Student: The target is an HTH hxlR-type domain-containing protein from Streptomycetaceae, with this sequence: MGVGSLSTGRSVASVNSAPRPYRSHAVVRTLKYGTDVEESIEAKGLARGNLSANVFEPNCPSRLLLDHVTSRWGVLVLVALSNGTMRWGEVRRWVKGITEKMLASTLRTLESDGLVLREVHPVVPPRVDYSLTERGREVVALLLPLVEWVTVHTAAETEAWAAAGTAAEESTG

The starting design is an 81-residue minibinder: SSSSDADEDAYDDLFAAAYSRFLDLLDAADDDDDDDDEEAAIDRFFAALYSDEGRRLMALAMQNKISIEEFLERFERILNQ

Folding the sequences together gives this model.
């Protein structure tokens, strides 16, 4: 039944009409938290701005997910994948400075959270692709405005940084 | 363009294949043990990859001196040691 995002889904790209199957795999822990019967309470608490204790409690599932999607590498990996499906090496090159171990750990954590899909294509050599799930796209839609804000508020500094790098390379002749 | 970029691509593809196969084996064996067991298993993967033997296997695969399937099989044996 884990048919989810695979190609046999009826819905085209316009909407993921089938909810993700919460009851399977590594992503289940964020969704089986018995809290399904409490979904009404959670929505009302958040809507009223009463955060009760969820994100402020270190071991609460909400806090853990927040930590993952706001981590230094988690944000960058998620934003990189918003550009489309990528091979592991493409993600690594997009996220400058990430180490091999940090990328592997980050992608595995986001996969376990149900935000990233890892697909292995049985070709020679095997191709491993990473992409955002529907929930991953939802959280990235919240992160992209933050990235844009940073970009706008550092535009002058970024131009100066880029110009200095270009000048140094040209003078190295 | 330099040959070092092509070598990085080849390395990255071999790494991803090995890591993904490792994850599939981990998921197949997982019976709801805690996340600490998984973290330790991933640490062992990297210890094997960065070992002298792991680096030698990777170099052979990058040079096409062993097939990718042979690389994966031999690497798995290192992991199980």

Where do they meet?

Tutor: The target offers a hydrophobic patch, including Trp88, Ala104, Pro126 and Val128, bordered by Glu100 and by the basic residues Arg87, Arg92, Arg93, Lys101, Arg108 and Arg118. The binder lays its first helix across this site, supported by its second and fourth. Every structure and binding effect here is computed, not measured.

Student: Each trial edits the working design, meaning the best binder so far. Is it predicted to bind better with aspartate 9 to glutamate, serine 20 to isoleucine and aspartate 27 to glutamine?

Tutor: No, far worse. Glu9 switches its salt bridge from target Arg93 to Arg87. Ile20 packs against target Val120 and Val128 but loses serine's hydrogen bonding to Arg118, while neutral Gln27 gives up the salt bridges to target Arg108 and Arg118. Weaker polar anchoring is a plausible cause, though no single edit can be blamed.

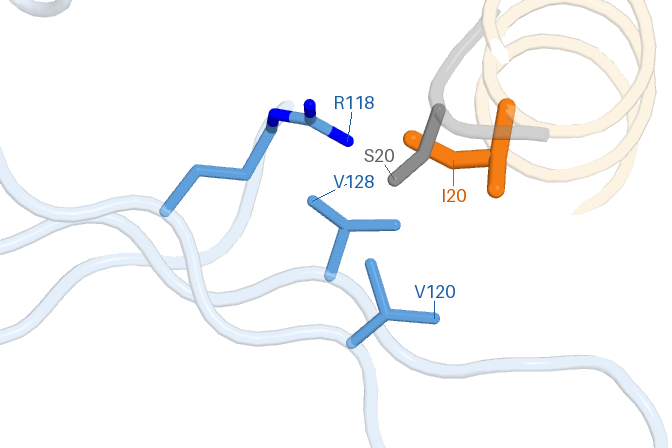
Serine 20 to isoleucine near target Arg118, Val120 and Val128, with the old side chain gray, the new one orange and target residues blue. Each close-up shows one of several predicted models, with close polar atoms joined by dashes; the description keeps to bonds found in a majority of the models.

Student: What happens with tyrosine 11 to aspartate, isoleucine 42 to leucine and phenylalanine 46 to tryptophan?

Tutor: Predicted binding gets much weaker. Trp46 keeps phenylalanine's partners, target Glu100, Lys101 and Ala104, and position 42 loses only a glancing contact. Asp11, however, loses tyrosine's hydrogen bond and packing with target Glu100, which an acid is poorly suited to approach. That may contribute to the drop.

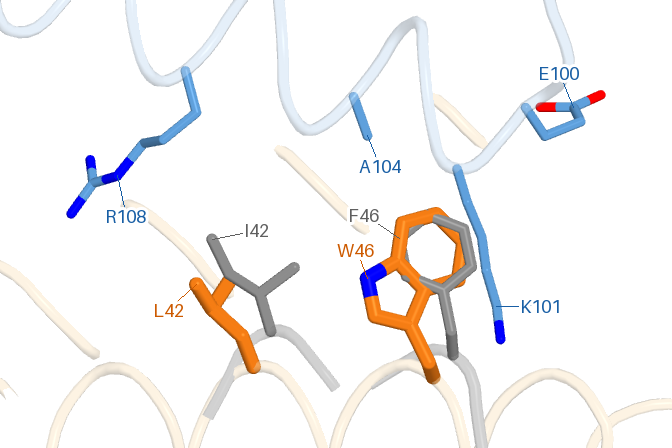
Phenylalanine 46 to tryptophan and isoleucine 42 to leucine, with target Glu100, Lys101, Ala104 and Arg108.

Student: Does aspartate 27 to serine make the binder hold more tightly?

Tutor: No, less tightly in the model. Asp27, on the first helix, pairs with target Arg108 and Arg118, whereas uncharged serine makes no steady contact. Since this edit stands alone, it suggests the negative charge matters here.

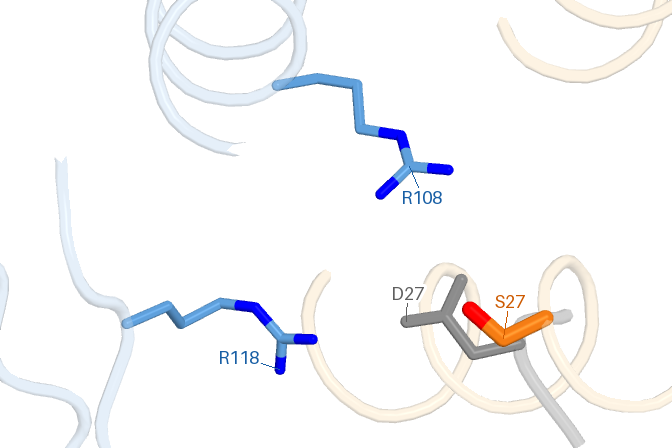
Aspartate 27 to serine, with target Arg108 and Arg118.

Student: Should aspartate 35 to glycine keep, gain or lose binding?

Tutor: It is expected to keep it. Neither residue at this second-helix position has a steady target contact. Binder Glu8 loses its salt bridge to target Arg92 at no evident cost. The working design stays as it is.

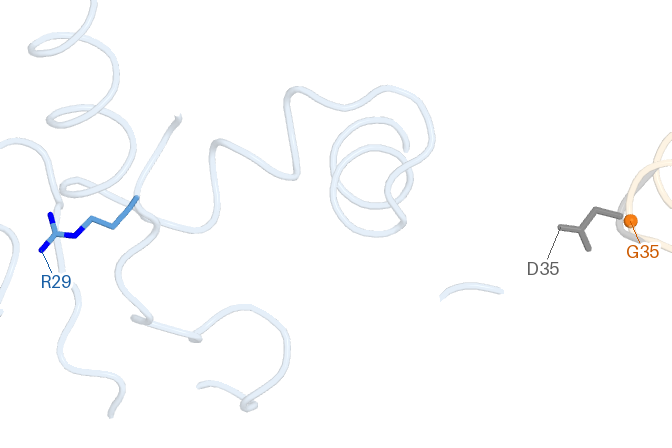
Aspartate 35 to glycine, with target Arg29.

Student: Do leucine 23 to glutamate, phenylalanine 46 to glutamine and isoleucine 68 to valine give a better binder?

Tutor: No, it is predicted to be far worse. Glu23 adds salt bridges to target Arg108 and Arg118 but sits near the like-charged Glu111. Gln46 only grazes target Glu100 and Lys101, losing the aromatic ring's packing. Val68, on the fourth helix, still meets target Pro125 and Pro126. Extra salt bridges evidently don't guarantee a gain.

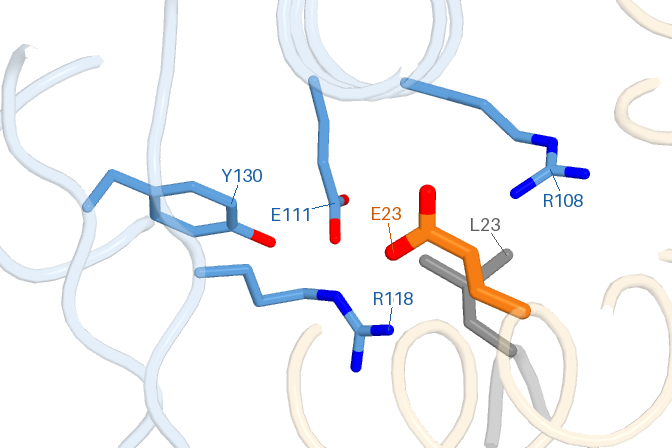
Leucine 23 to glutamate, with target Arg108, Glu111, Arg118 and Tyr130.

Student: What if we go with leucine 23 to phenylalanine, aspartate 24 to glutamine and phenylalanine 46 to asparagine?

Tutor: Computed binding falls sharply. The complex cannot be placed reliably, so contacts can't explain the result. The edits do remove the acid that pairs with target Arg118 from position 24, and again replace the ring at 46 with a polar group.

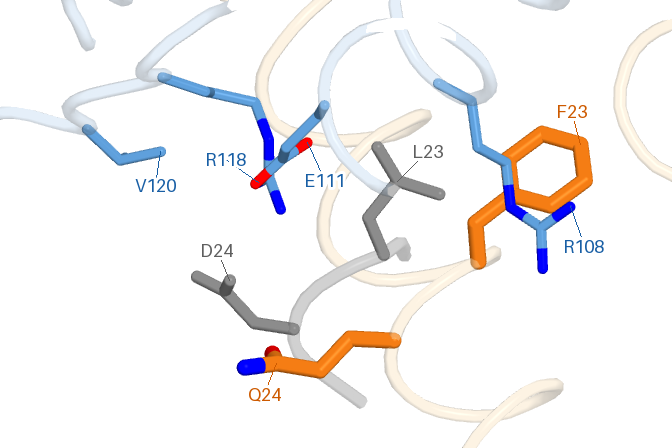
Leucine 23 to phenylalanine and aspartate 24 to glutamine, with target Arg108, Glu111, Arg118 and Val120.

Student: Does alanine 17 to leucine tighten binding?

Tutor: Yes, the prediction is tighter. Both residues rest against Pro126 in a target loop, and the larger leucine probably covers that nonpolar surface more fully, even though binder Ile68 loses contact with the same proline. Leu17 joins the working design.

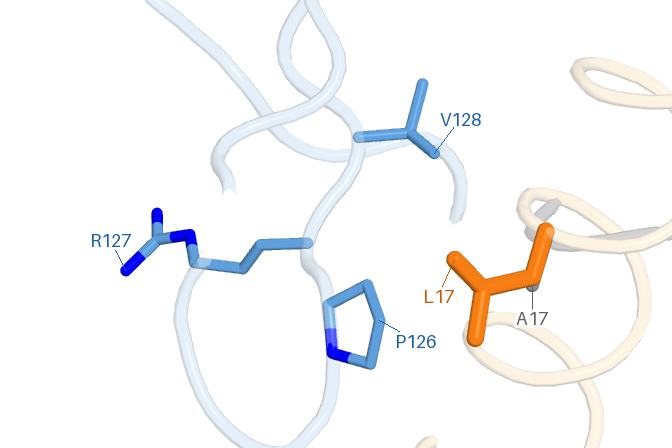
Alanine 17 to leucine, with target Pro126, Arg127 and Val128.

Student: Would aspartate 33 to alanine keep, gain or lose binding?

Tutor: Likely keep it, according to the model. This binder loop position makes no steady target contact before or after, so its charge seems dispensable. The edit isn't carried forward.

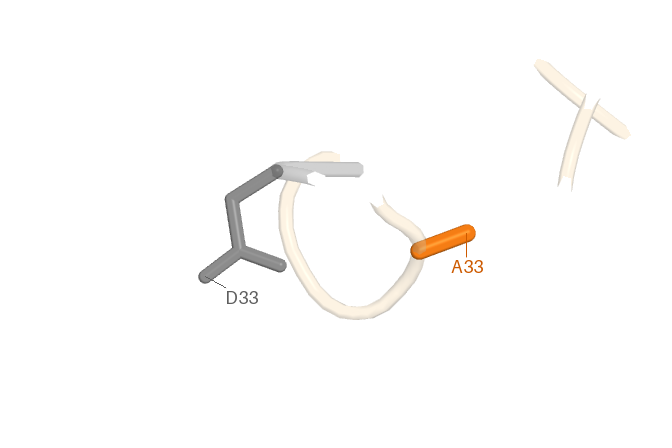
Aspartate 33 to alanine, with the old binder laid onto the new pose and no target residue near enough to draw.

Student: Is the variant with aspartate 12 to leucine, phenylalanine 15 to lysine and leucine 23 to tryptophan the better binder?

Tutor: No, the prediction is much worse. Leu12 still touches target Trp88 but loses Gly89 and the salt bridges to Arg92 and Arg93. Lys15 pairs with target Glu100 while abandoning Trp88, and Trp23 keeps only target Arg108. The pose shifts, and binder Tyr11 leaves target Glu100. The new charge pair apparently cannot offset so much disruption.

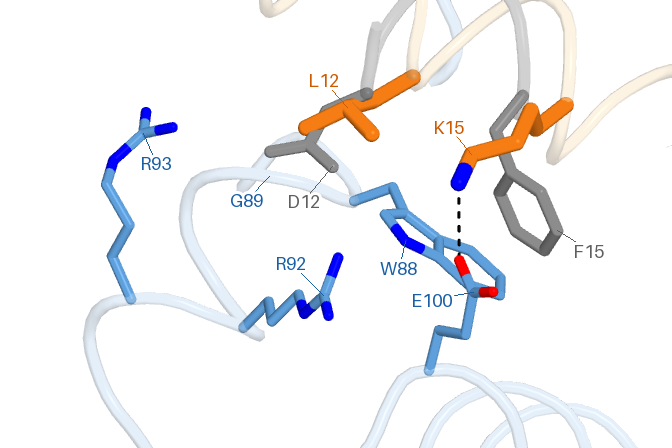
Aspartate 12 to leucine and phenylalanine 15 to lysine, with target Trp88, Gly89, Arg92, Arg93 and Glu100.

Student: What happens with aspartate 12 to glycine, phenylalanine 15 to serine and tyrosine 19 to asparagine?

Tutor: Modelled binding gets weaker. Gly12 loses the salt bridges and scarcely reaches target Trp88, Ser15 has no steady contact, and Asn19 merely brushes target Ala104, where tyrosine packed and hydrogen-bonded to the backbone. The pose moves again. Shrinking this face of the first helix probably leaves the hydrophobic patch poorly covered.

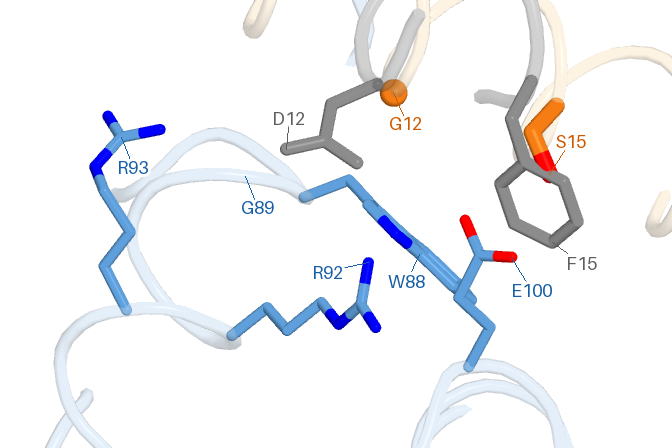
Aspartate 12 to glycine and phenylalanine 15 to serine, with target Trp88, Gly89, Arg92, Arg93 and Glu100.

Student: Do phenylalanine 15 to leucine, tyrosine 19 to phenylalanine and glutamate 38 to asparagine make it bind more tightly?

Tutor: Yes, it is predicted to bind more tightly. Leu15 preserves packing on target Trp88 and Glu100. Phe19 loses the backbone hydrogen bond but now contacts target Trp88 as well as Ala104. Asn38 surrenders a salt bridge to target Arg108, while binder Ile42 settles against target Ala104 and Ser105. Better nonpolar fit may outweigh the polar losses, but the credit belongs to the set. All three enter the working design.

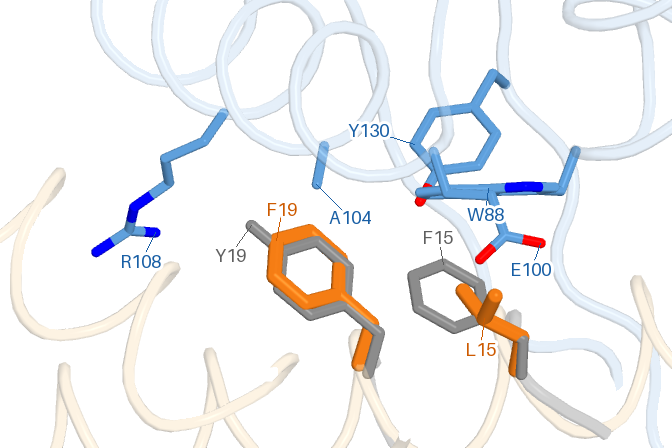
Tyrosine 19 to phenylalanine and phenylalanine 15 to leucine, with target Trp88, Glu100, Ala104, Arg108 and Tyr130.

Student: What should I expect from aspartate 24 to glutamate, phenylalanine 46 to tyrosine and tyrosine 50 to histidine?

Tutor: A likely loss of binding. Glu24 keeps the charge but loses the salt bridge to target Arg118. Tyr46 retains its packing and hydrogen-bonds to the backbone of target Glu100, but His50 and binder Tyr11 both lose their hydrogen bonds to that glutamate. These losses seem to dominate, despite new hydrogen bonding from binder Asn38.

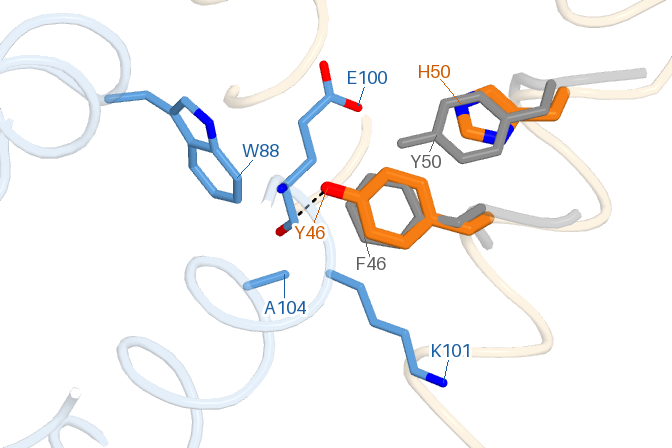
Phenylalanine 46 to tyrosine and tyrosine 50 to histidine, with target Trp88, Glu100, Lys101 and Ala104.

Student: Is aspartate 43 to leucine predicted to be better?

Tutor: No, comparable, so it isn't adopted. On the second helix, a salt bridge to target Lys101 gives way to a faint touch. The pair may be worth little because water competes for both charges.

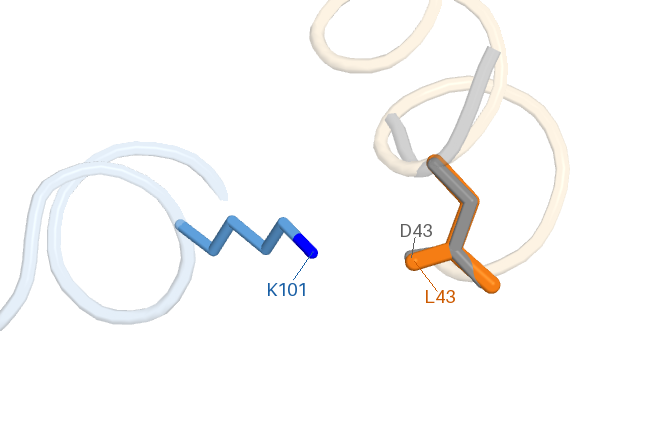
Aspartate 43 to leucine, with target Lys101.

Student: What happens with aspartate 13 to tryptophan, alanine 16 to tryptophan and aspartate 27 to glutamine?

Tutor: Predicted binding becomes far weaker. Trp13 trades its salt bridge to target Arg87 for packing on Pro126 and Val128. Trp16 lies against target Leu107, Arg108 and Arg118, away from alanine's seat on Trp88 and Val128. Gln27 loses target Arg108. The pose shifts, perhaps because the large rings don't fit the original arrangement.

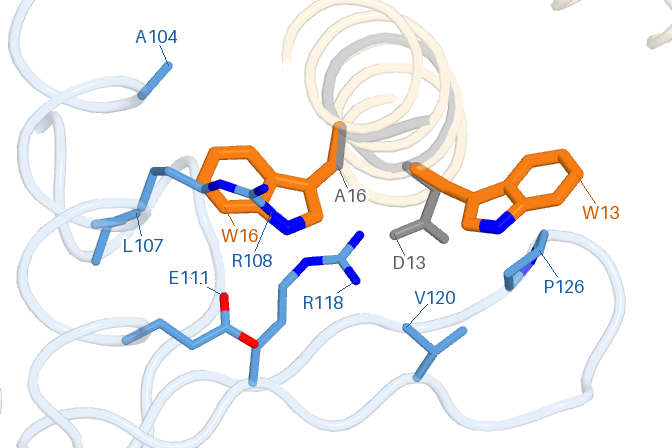
Alanine 16 to tryptophan and aspartate 13 to tryptophan, with the old binder laid onto the new pose near target Leu107, Arg108, Arg118 and Pro126.

Student: Does alanine 16 to methionine, on its own, bind more tightly?

Tutor: No, far less tightly in the prediction. Met16 keeps target Trp88 and Val128 and adds Tyr130, but its neighbours suffer: binder Leu17 loses target Val128, binder Phe19 loses target Trp88, and binder Ser20 loses its backbone hydrogen bond to target Arg118. Alanine's smallness probably lets the helix sit close.

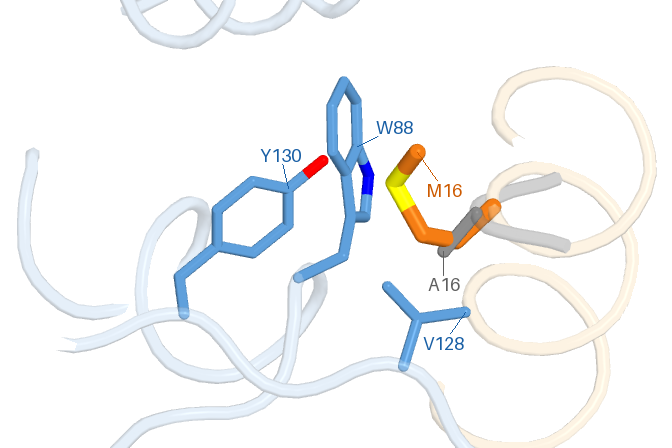
Alanine 16 to methionine, with target Trp88, Val128 and Tyr130.

Student: Is leucine 23 to serine expected to keep, gain or lose binding?

Tutor: To keep it. Serine hardly reaches target Arg108 and Arg118, where leucine packed, but binder Leu26 now contacts target Arg108 and may compensate. Leu23 stays, though it appears nonessential here.

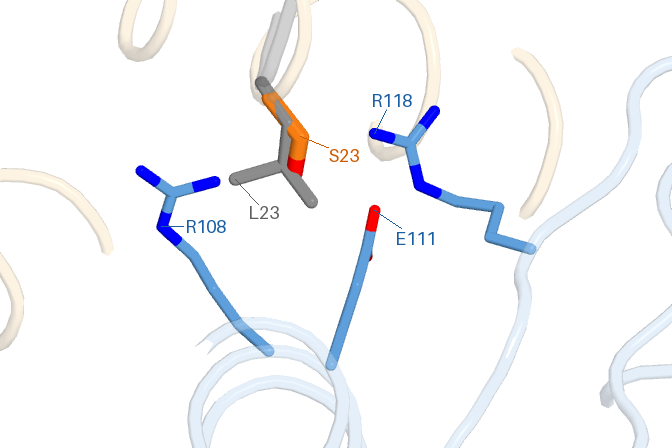
Leucine 23 to serine, with target Arg108, Glu111 and Arg118.

Student: Is aspartate 9 to glutamate, by itself, an improvement?

Tutor: No, predicted binding is comparable, and Asp9 stays. The longer acid swaps target Arg93 for Arg87, and either partner seems adequate. This suggests the first trial's drop came from its other edits, although the background differs.

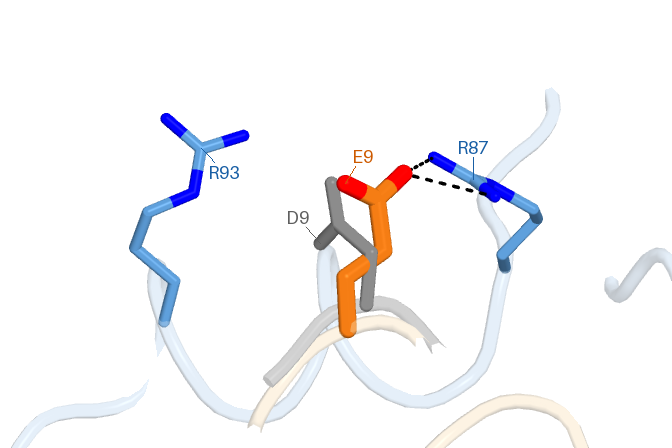
Aspartate 9 to glutamate, with target Arg87 and Arg93.

Student: Which design is best overall?

Tutor: The one carrying alanine 17 to leucine, phenylalanine 15 to leucine, tyrosine 19 to phenylalanine and glutamate 38 to asparagine. It is predicted to bind better than the start, with a confidently modelled interface: SSSSDADEDAYDDLLALAFSRFLDLLDAADDDDDDDDNEAAIDRFFAALYSDEGRRLMALAMQNKISIEEFLERFERILNQ

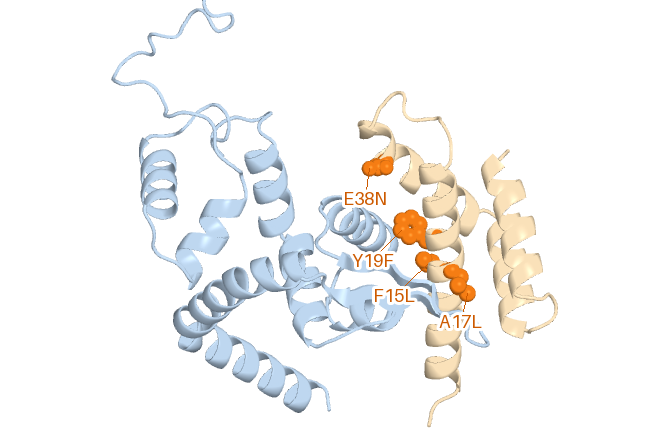
The whole final complex, with the target pale blue, the binder pale orange and side chains that differ from the start as orange spheres.

Student: So what does this target want from a binder?

Tutor: The predictions favor a close-fitting nonpolar face on the first helix: Leu15 and Phe19 against target Trp88, Leu17 against target Pro126 and Val128, and a small Ala16 between them. Around it they favor acids facing the target's arginines, most clearly binder Asp27.

Binder Asp12, Asp13, Ser20 and Asp24 also look worth keeping, as do Tyr11 and Tyr50 for hydrogen bonding to target Glu100, and Phe46 for packing on target Ala104. That evidence is less direct, since they change only in groups. Binder positions 9, 23, 33, 35 and 43 tolerate the single edits tried.

The predictions argue against adding bulk at 16, neutralizing 27, or stripping the nonpolar side chains that cover the patch. A new contact is worth little if it unseats its neighbours.